Engineer: The target is a Mucilaginibacter protein containing a T6SS immunity protein Tdi1 C-terminal domain. The binder is an 83-residue minibinder.

Target sequence: MDYYLDELIINLNGINAAGLMDTWLWLIKDFKEILMISKLGDLFFIGYDDCIYWLATDMCDLSKVADDKQEFYSFLNDDEKVDNWFMPQLLKELEDACIYLGDHQVYSYKKMPVLGGEYTVNNLKPVDVKIHFEFIGIIGEQIKDLPNGTNVKIKIVD

Starting binder: MSIKLYRKTKNGGLIIELYVSEEDEDGNIVDGFDSRYKSTDASEEFKQFVYEQIFELNEEEGVDSDDPDEVSFKIQNKDRRRR

Computed backbone of the complex, before any changes:
């Protein structure tokens, strides 16, 4: 596979990572440091156990994906893992549609897949990475215990 | 596309409430309060983003809502790249 990792992730230079995950503390318990942030707004991070974890913001799901950095980087040679983690074809479709990321932006879902949104260009837009994580962490916490098929209403009050 | 770009926000706060819909004994749909996120110091940039998200979702659904500050969803179990 000839994907350069830089084509799949955002540039973290100049990002103040303090507080980036503040609305995710209901799910993330062992956060030592950021490893990378994908262009689709997922977080890969290193825990204090040296394991690599993947926060998938489409479904608000956290999983361990590797026992250390070396193993994680070896998995980047696995086309199925790269497709699952980074969705390079969707990224290509976004660029072909001339939807580009600015500094410290990610493609964020207009309607989250966990709420019924689709993995399509029309359902994605560039959003500041801090706003992206802040918002989705709030929504994720509110819906975390609700079973599939639950009808919900989200309301901004005041 | 026409998006309401700026909306005056209330000083000091942002509240996002979640309601779950149920059917009562008579078959009527009743929305029950479930949870609330509240911030007293959310940035104006973040508050505008939240209002824009709700506005865009209402336009996308094509629903003529009585309250433009609310939107309804169904929790989905969608199969994705992780299978």

Where does it sit?

Analyst: Along the target's C-terminal strand, roughly Asn151 to Val157, which the binder flanks with backbone hydrogen bonds on both sides. A binder helix covers the neighbouring target helix around Ile131, Phe135 and Ile138. Every structure and binding effect here is computed, not measured.

Engineer: Each round mutates the working design, the best so far. Would one expect the I75A variant to bind less well than the start?

Analyst: Yes, much weaker binding is predicted. In the binder's third strand, Ile75 rests against the target's Ile143, Pro147, Asn148, Thr150 and Val152. Alanine keeps the backbone hydrogen bonds but packs only against Thr150, probably leaving a hollow.

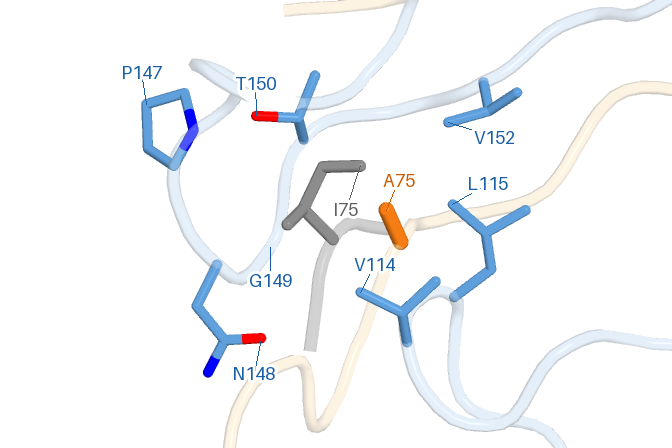
I75A near target Pro147, Thr150 and Val152, with the old side chain gray, the new one orange and target residues blue. Only one of the repeated predictions is pictured each time, with dashes for its possible hydrogen bonds; the description keeps to bonds found in a majority of the models.

Engineer: How would Y51N, K78Y and R81H together change the interaction?

Analyst: They are predicted to weaken it greatly. The binder's helical Tyr51 lies against target Ile156, while its loop residues Lys78 and Arg81 only graze the target. The variant has no reliable placement, so its contacts cannot identify a cause.

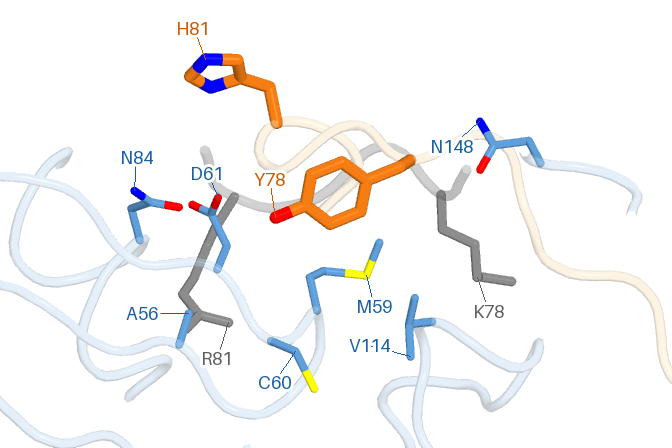
K78Y and R81H overlaid near target Met59, Asp61 and Asn84.

Engineer: Should V20F be avoided?

Analyst: Yes, predicted binding drops sharply. Phenylalanine touches the target's Leu146 and Thr150 just as valine does, but binder Leu18, in the same first strand, loses Leu146. The ring may crowd a space suited to something smaller.

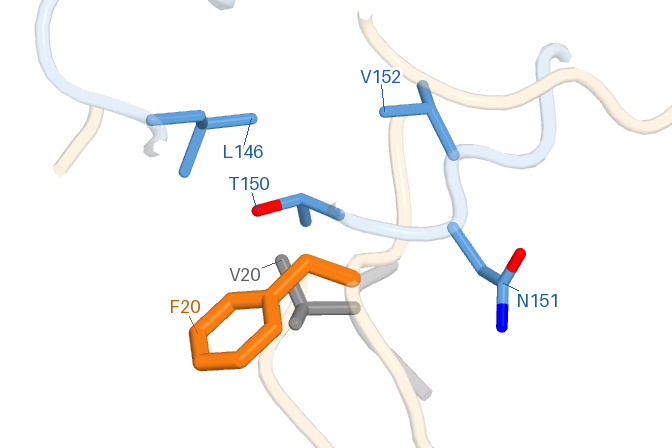
V20F beside target Leu146 and Thr150.

Engineer: True or false: R36I, Y51E and E61N would boost predicted affinity.

Analyst: False; predicted affinity goes down. Binder position 36 stays peripheral, Glu51 gives up the packing on target Ile156, and Asn61 reduces a salt bridge with target Lys111 to a hydrogen bond. Either loss could contribute.

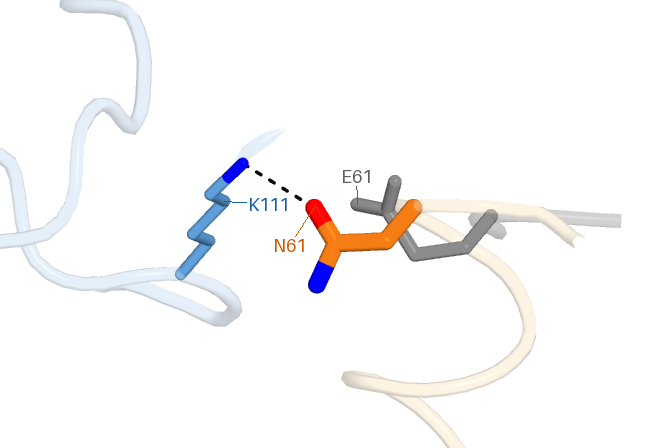
E61N beside target Lys111.

Engineer: Would one expect the N77V variant to bind less well?

Analyst: No, better binding is predicted, and it becomes the working design. Val77 keeps the packing against target Asn148 and adds a backbone hydrogen bond to it. Binder Arg80 also gains a salt bridge with target Asp42. Valine favors extended backbones, so it may steady the end of this strand.

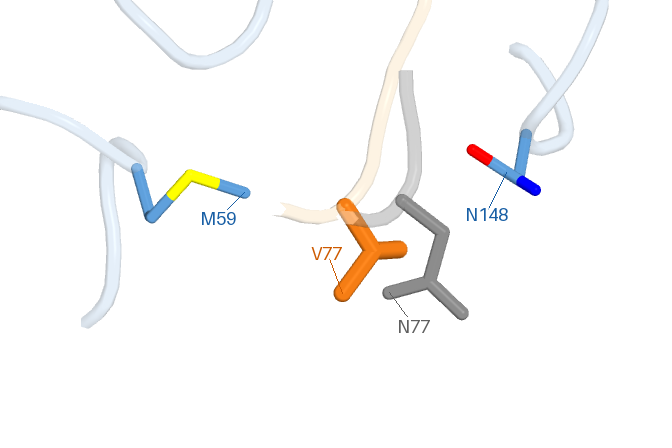
N77V near target Asn148 and Met59.

Engineer: What would F46N, V50L and R80A do to the interaction?

Analyst: Weaken it severely, by prediction, leaving no dependable binding mode. Binder Phe46 covers the target's Ile131, Glu134, Phe135 and Ile138, and binder Val50 meets Phe135 and Ile156. The binder's Arg80 pairs with target Asp42 and Asp58 beside Trp54 and Tyr119. Both a hydrophobic patch and a charged anchor change, so no single mutation can be blamed.

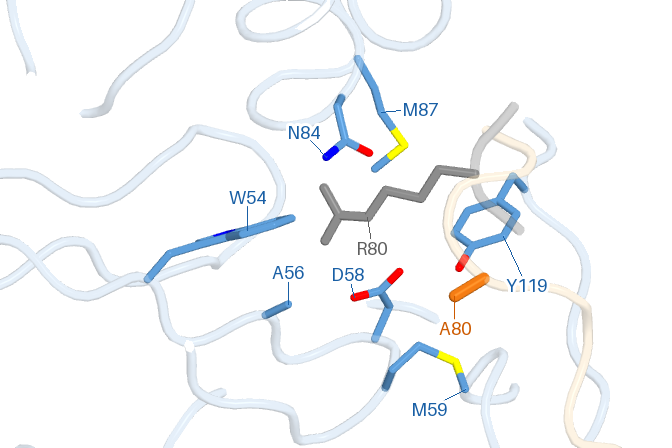
R80A overlaid near target Trp54, Asp58 and Tyr119.

Engineer: Should we steer clear of L18E, E45V and V71N?

Analyst: Yes, modelled binding falls steeply. The binder shifts, and Glu18 abandons leucine's place against target Gln142, Leu146 and Val152, a largely nonpolar spot that would suit a charge poorly. Binder Val45 merely brushes target Ile131, and Asn71 loses the backbone pairing with target Ile154.

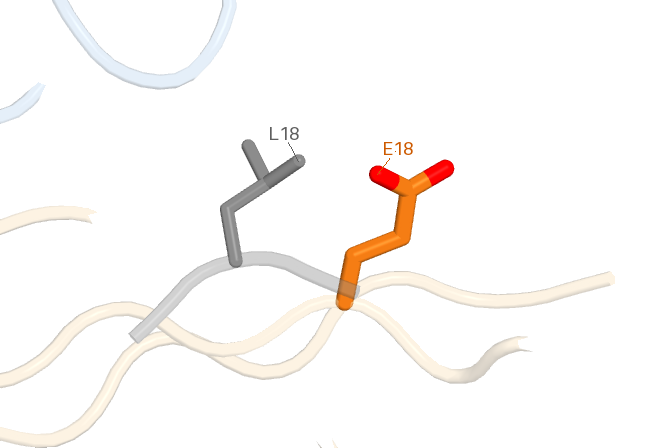
L18E in an overlay of the two binders, with no target residue close enough to draw.

Engineer: True or false: I16Y, S21D and I54L would raise computed affinity.

Analyst: False; computed affinity goes far down. Binder Ile16 and Ser21 hold the ends of the first strand against target Gln142 and Asn151, and neither replacement keeps a lasting contact. Leu54 still reaches target Ile156, but the binder moves and loses backbone pairing with Lys155 and Val157.

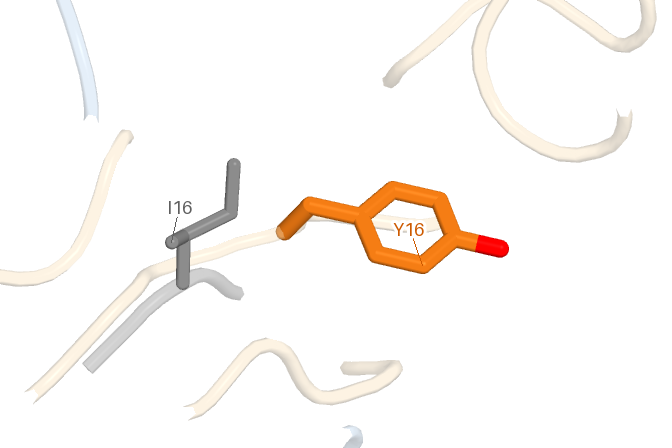
I16Y in an overlay of the two binders, with no target residue close enough to draw.

Engineer: Would the K74E variant be expected to bind less well?

Analyst: Yes, weaker binding is predicted. Either side chain in the binder's third strand lies against target Gly149, so the contacts don't explain the cost of reversing the charge.

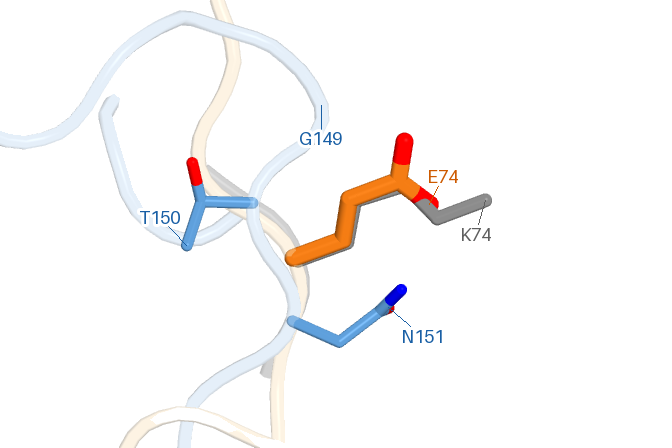
K74E near target Gly149, Thr150 and Asn151.

Engineer: How would L5V change the interaction?

Analyst: It likely wouldn't; predicted binding is about the same. Neither residue at this binder loop position has a persistent target contact. Leu5 stays.

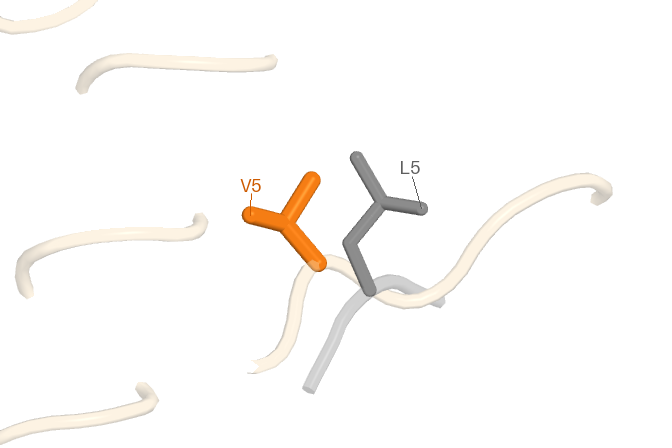
L5V, with no target residue close enough to draw.

Engineer: Is Y19D one to avoid?

Analyst: Yes, predicted binding drops heavily, and the placement becomes uncertain. Binder Tyr19 pairs its backbone with target Lys153 and lies along Lys155. An acid might seem apt beside lysines, but aspartate is a poor strand former and offers little surface for packing, which may matter more.

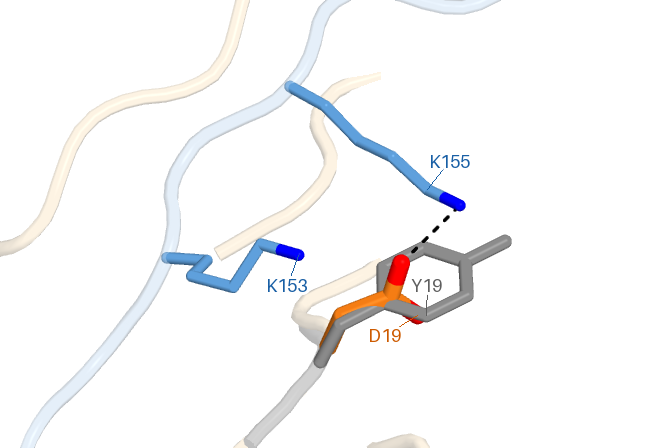
Y19D beside target Lys153 and Lys155.

Engineer: True or false: Y37F, F46Y and E70I would boost predicted affinity.

Analyst: False; expected affinity is much lower, with no trustworthy binding mode. The mutations remove a hydroxyl from binder Tyr37 beside target Ile138, add one to the ring covering target Phe135, and remove the acid that pairs with target Lys153. Their effects cannot be separated.

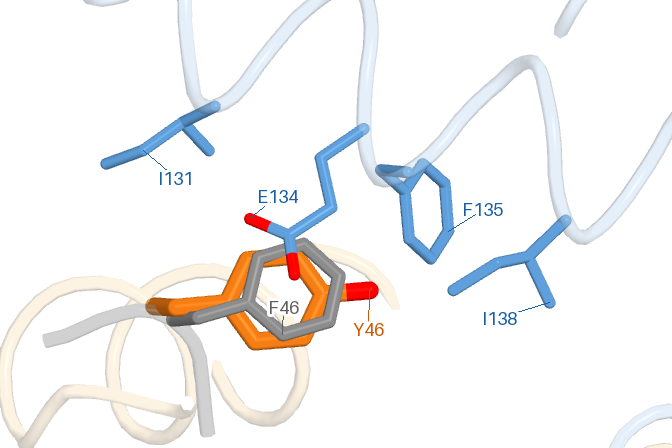
F46Y beside target Ile131, Glu134, Phe135 and Ile138.

Engineer: Would one expect K8R, F46A and K74G to lessen binding?

Analyst: Yes, far weaker binding is predicted, and the variant cannot be placed reliably. Binder Lys8 has no regular target contact, but Ala46 removes the ring from the target's helix, and Gly74 could loosen the binder strand beside target Gly149. Phe46 looks important, though it has only changed in company.

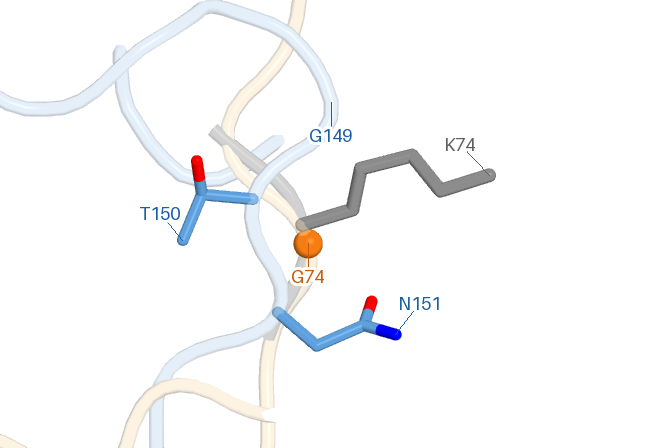
K74G near target Gly149, Thr150 and Asn151.

Engineer: How would I16Q affect the interaction?

Analyst: It is predicted to weaken it greatly, leaving the placement unresolved. Binder Ile16 hydrogen-bonds through its backbone to target Gln142 and packs against Ile156. Glutamine has the same backbone, so the branched, nonpolar side chain is probably what counts.

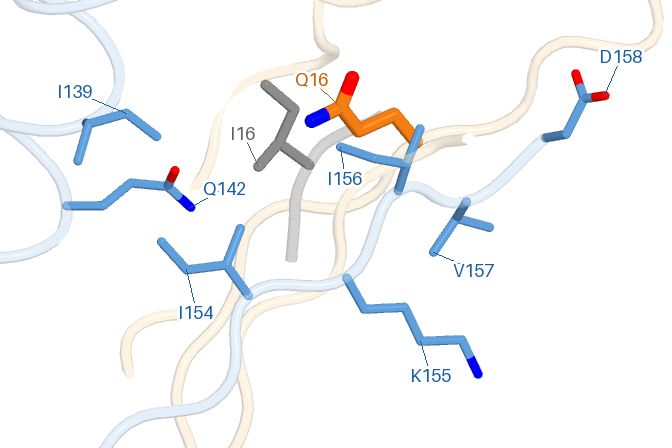
I16Q overlaid near target Gln142, Ile154 and Ile156.

Engineer: Should R36A be avoided?

Analyst: Not necessarily; it is predicted to be neutral. Both residues only skim target Gln142 from the binder's second strand. Neighbouring Ser35 loses its hydrogen bond to that glutamine at no apparent cost. The working design keeps Arg36.

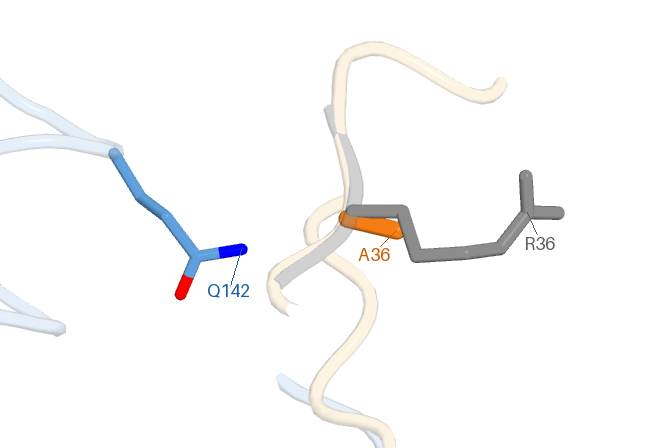
R36A beside target Gln142.

Engineer: True or false: Y19L, E56N and K78M would improve modelled affinity.

Analyst: False; predicted affinity falls a long way. Binder Leu19 loses the backbone pairing with target Lys153, and Asn56 the salt bridge with target Lys125. Met78 still lies against the target's Pro113, Gly116 and Tyr119, but cannot form lysine's salt bridge with Glu118. Any of these may contribute.

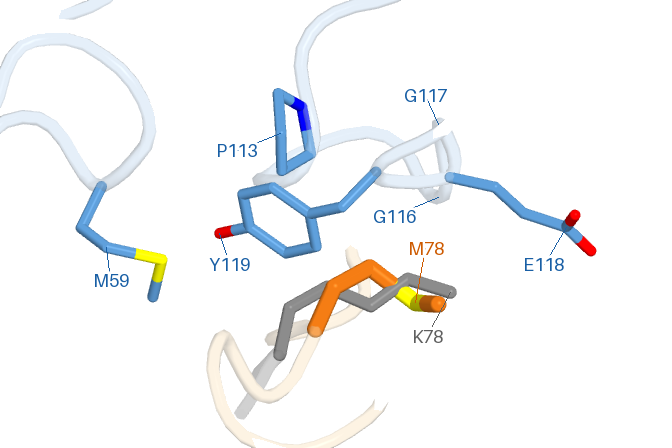
K78M near target Pro113, Glu118 and Tyr119.

Engineer: Would the variant with D69T, E70R and I75V be expected to bind less well?

Analyst: Yes, poorer binding is predicted. Binder Thr69 loses the backbone pairing with target Ile156, and Arg70 trades the salt bridge to target Lys153 for a like charge near Lys155. Val75 moves its backbone pairing from the target's Gly149 and Thr150 to Val152, and packs on Leu115.

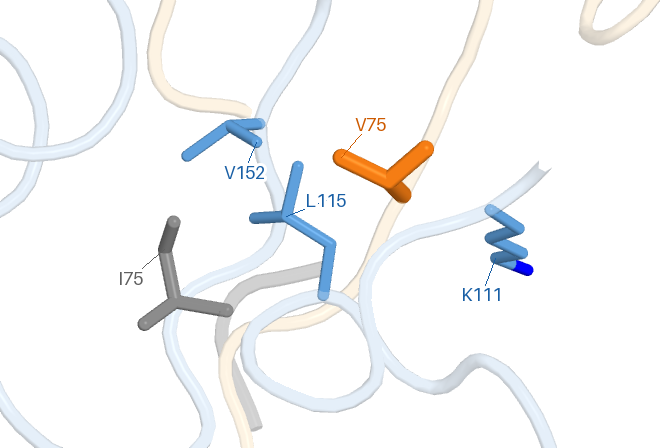
I75V overlaid near target Lys111, Leu115 and Val152.

Engineer: How would E17D, I75A and R80K change the interaction?

Analyst: They are predicted to strengthen it, so all are kept. Binder Asp17 retains glutamate's contacts with target Lys155 and Val157. The larger change is that the binder's third strand slides by two residues. Ala75 now pairs with target Val152 and touches Leu115, while Val77 takes over the bonds to Gly149 and Thr150. Lys80 makes only glancing contact, but binder Arg83 fills the vacated site at target Asp42 and Asp58.

I75A alone is predicted to be very costly in the starting design, which has Asn77. Here Val77 may make up for the missing isoleucine, though no mutation in this round can be credited separately.

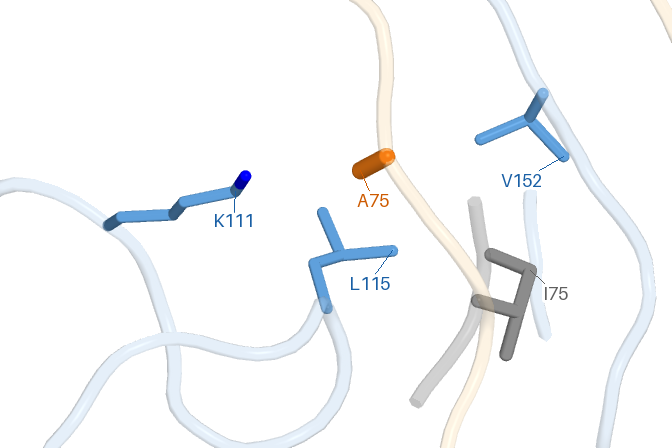
I75A overlaid near target Lys111, Leu115 and Val152.

Engineer: Which design is best overall?

Analyst: That one, carrying E17D, I75A, N77V and R80K. It is predicted to bind far better than the start, with a confidently modelled interface.

Final binder: MSIKLYRKTKNGGLIIDLYVSEEDEDGNIVDGFDSRYKSTDASEEFKQFVYEQIFELNEEEGVDSDDPDEVSFKAQVKDKRRR

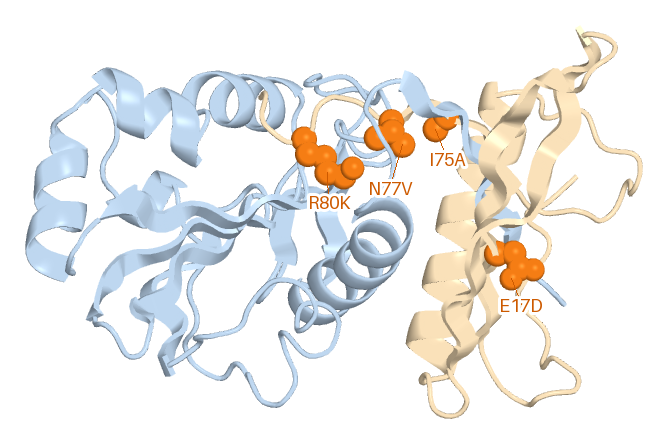
The final complex, with the target pale blue, the binder pale orange and side chains that differ from the start as orange spheres.

Engineer: So what does this target want from a binder?

Analyst: The predictions favor backbone pairing along both sides of its C-terminal strand, supported by well-fitted side chains. On the binder, that means a branched nonpolar residue at 16, tyrosine at 19, something compact at 20, and a residue such as isoleucine or valine beside target Thr150, whether position 75 or 77 supplies it.

With less certainty, since the evidence comes from combined mutations or contacts alone, they favor leucine at binder position 18, and Phe46, Phe49, Val50 and Tyr51 over the target's hydrophobic helix face and Ile156. The same goes for acids at 56, 61 and 70 facing target lysines, and an arginine reaching target Asp42 and Asp58.

Binder positions 5 and 36 tolerate the changes tried. The predictions argue against glutamine at 16, aspartate at 19, a bulky ring at 20, glutamate at 74, and shrinking Ile75 without another side chain to take its place.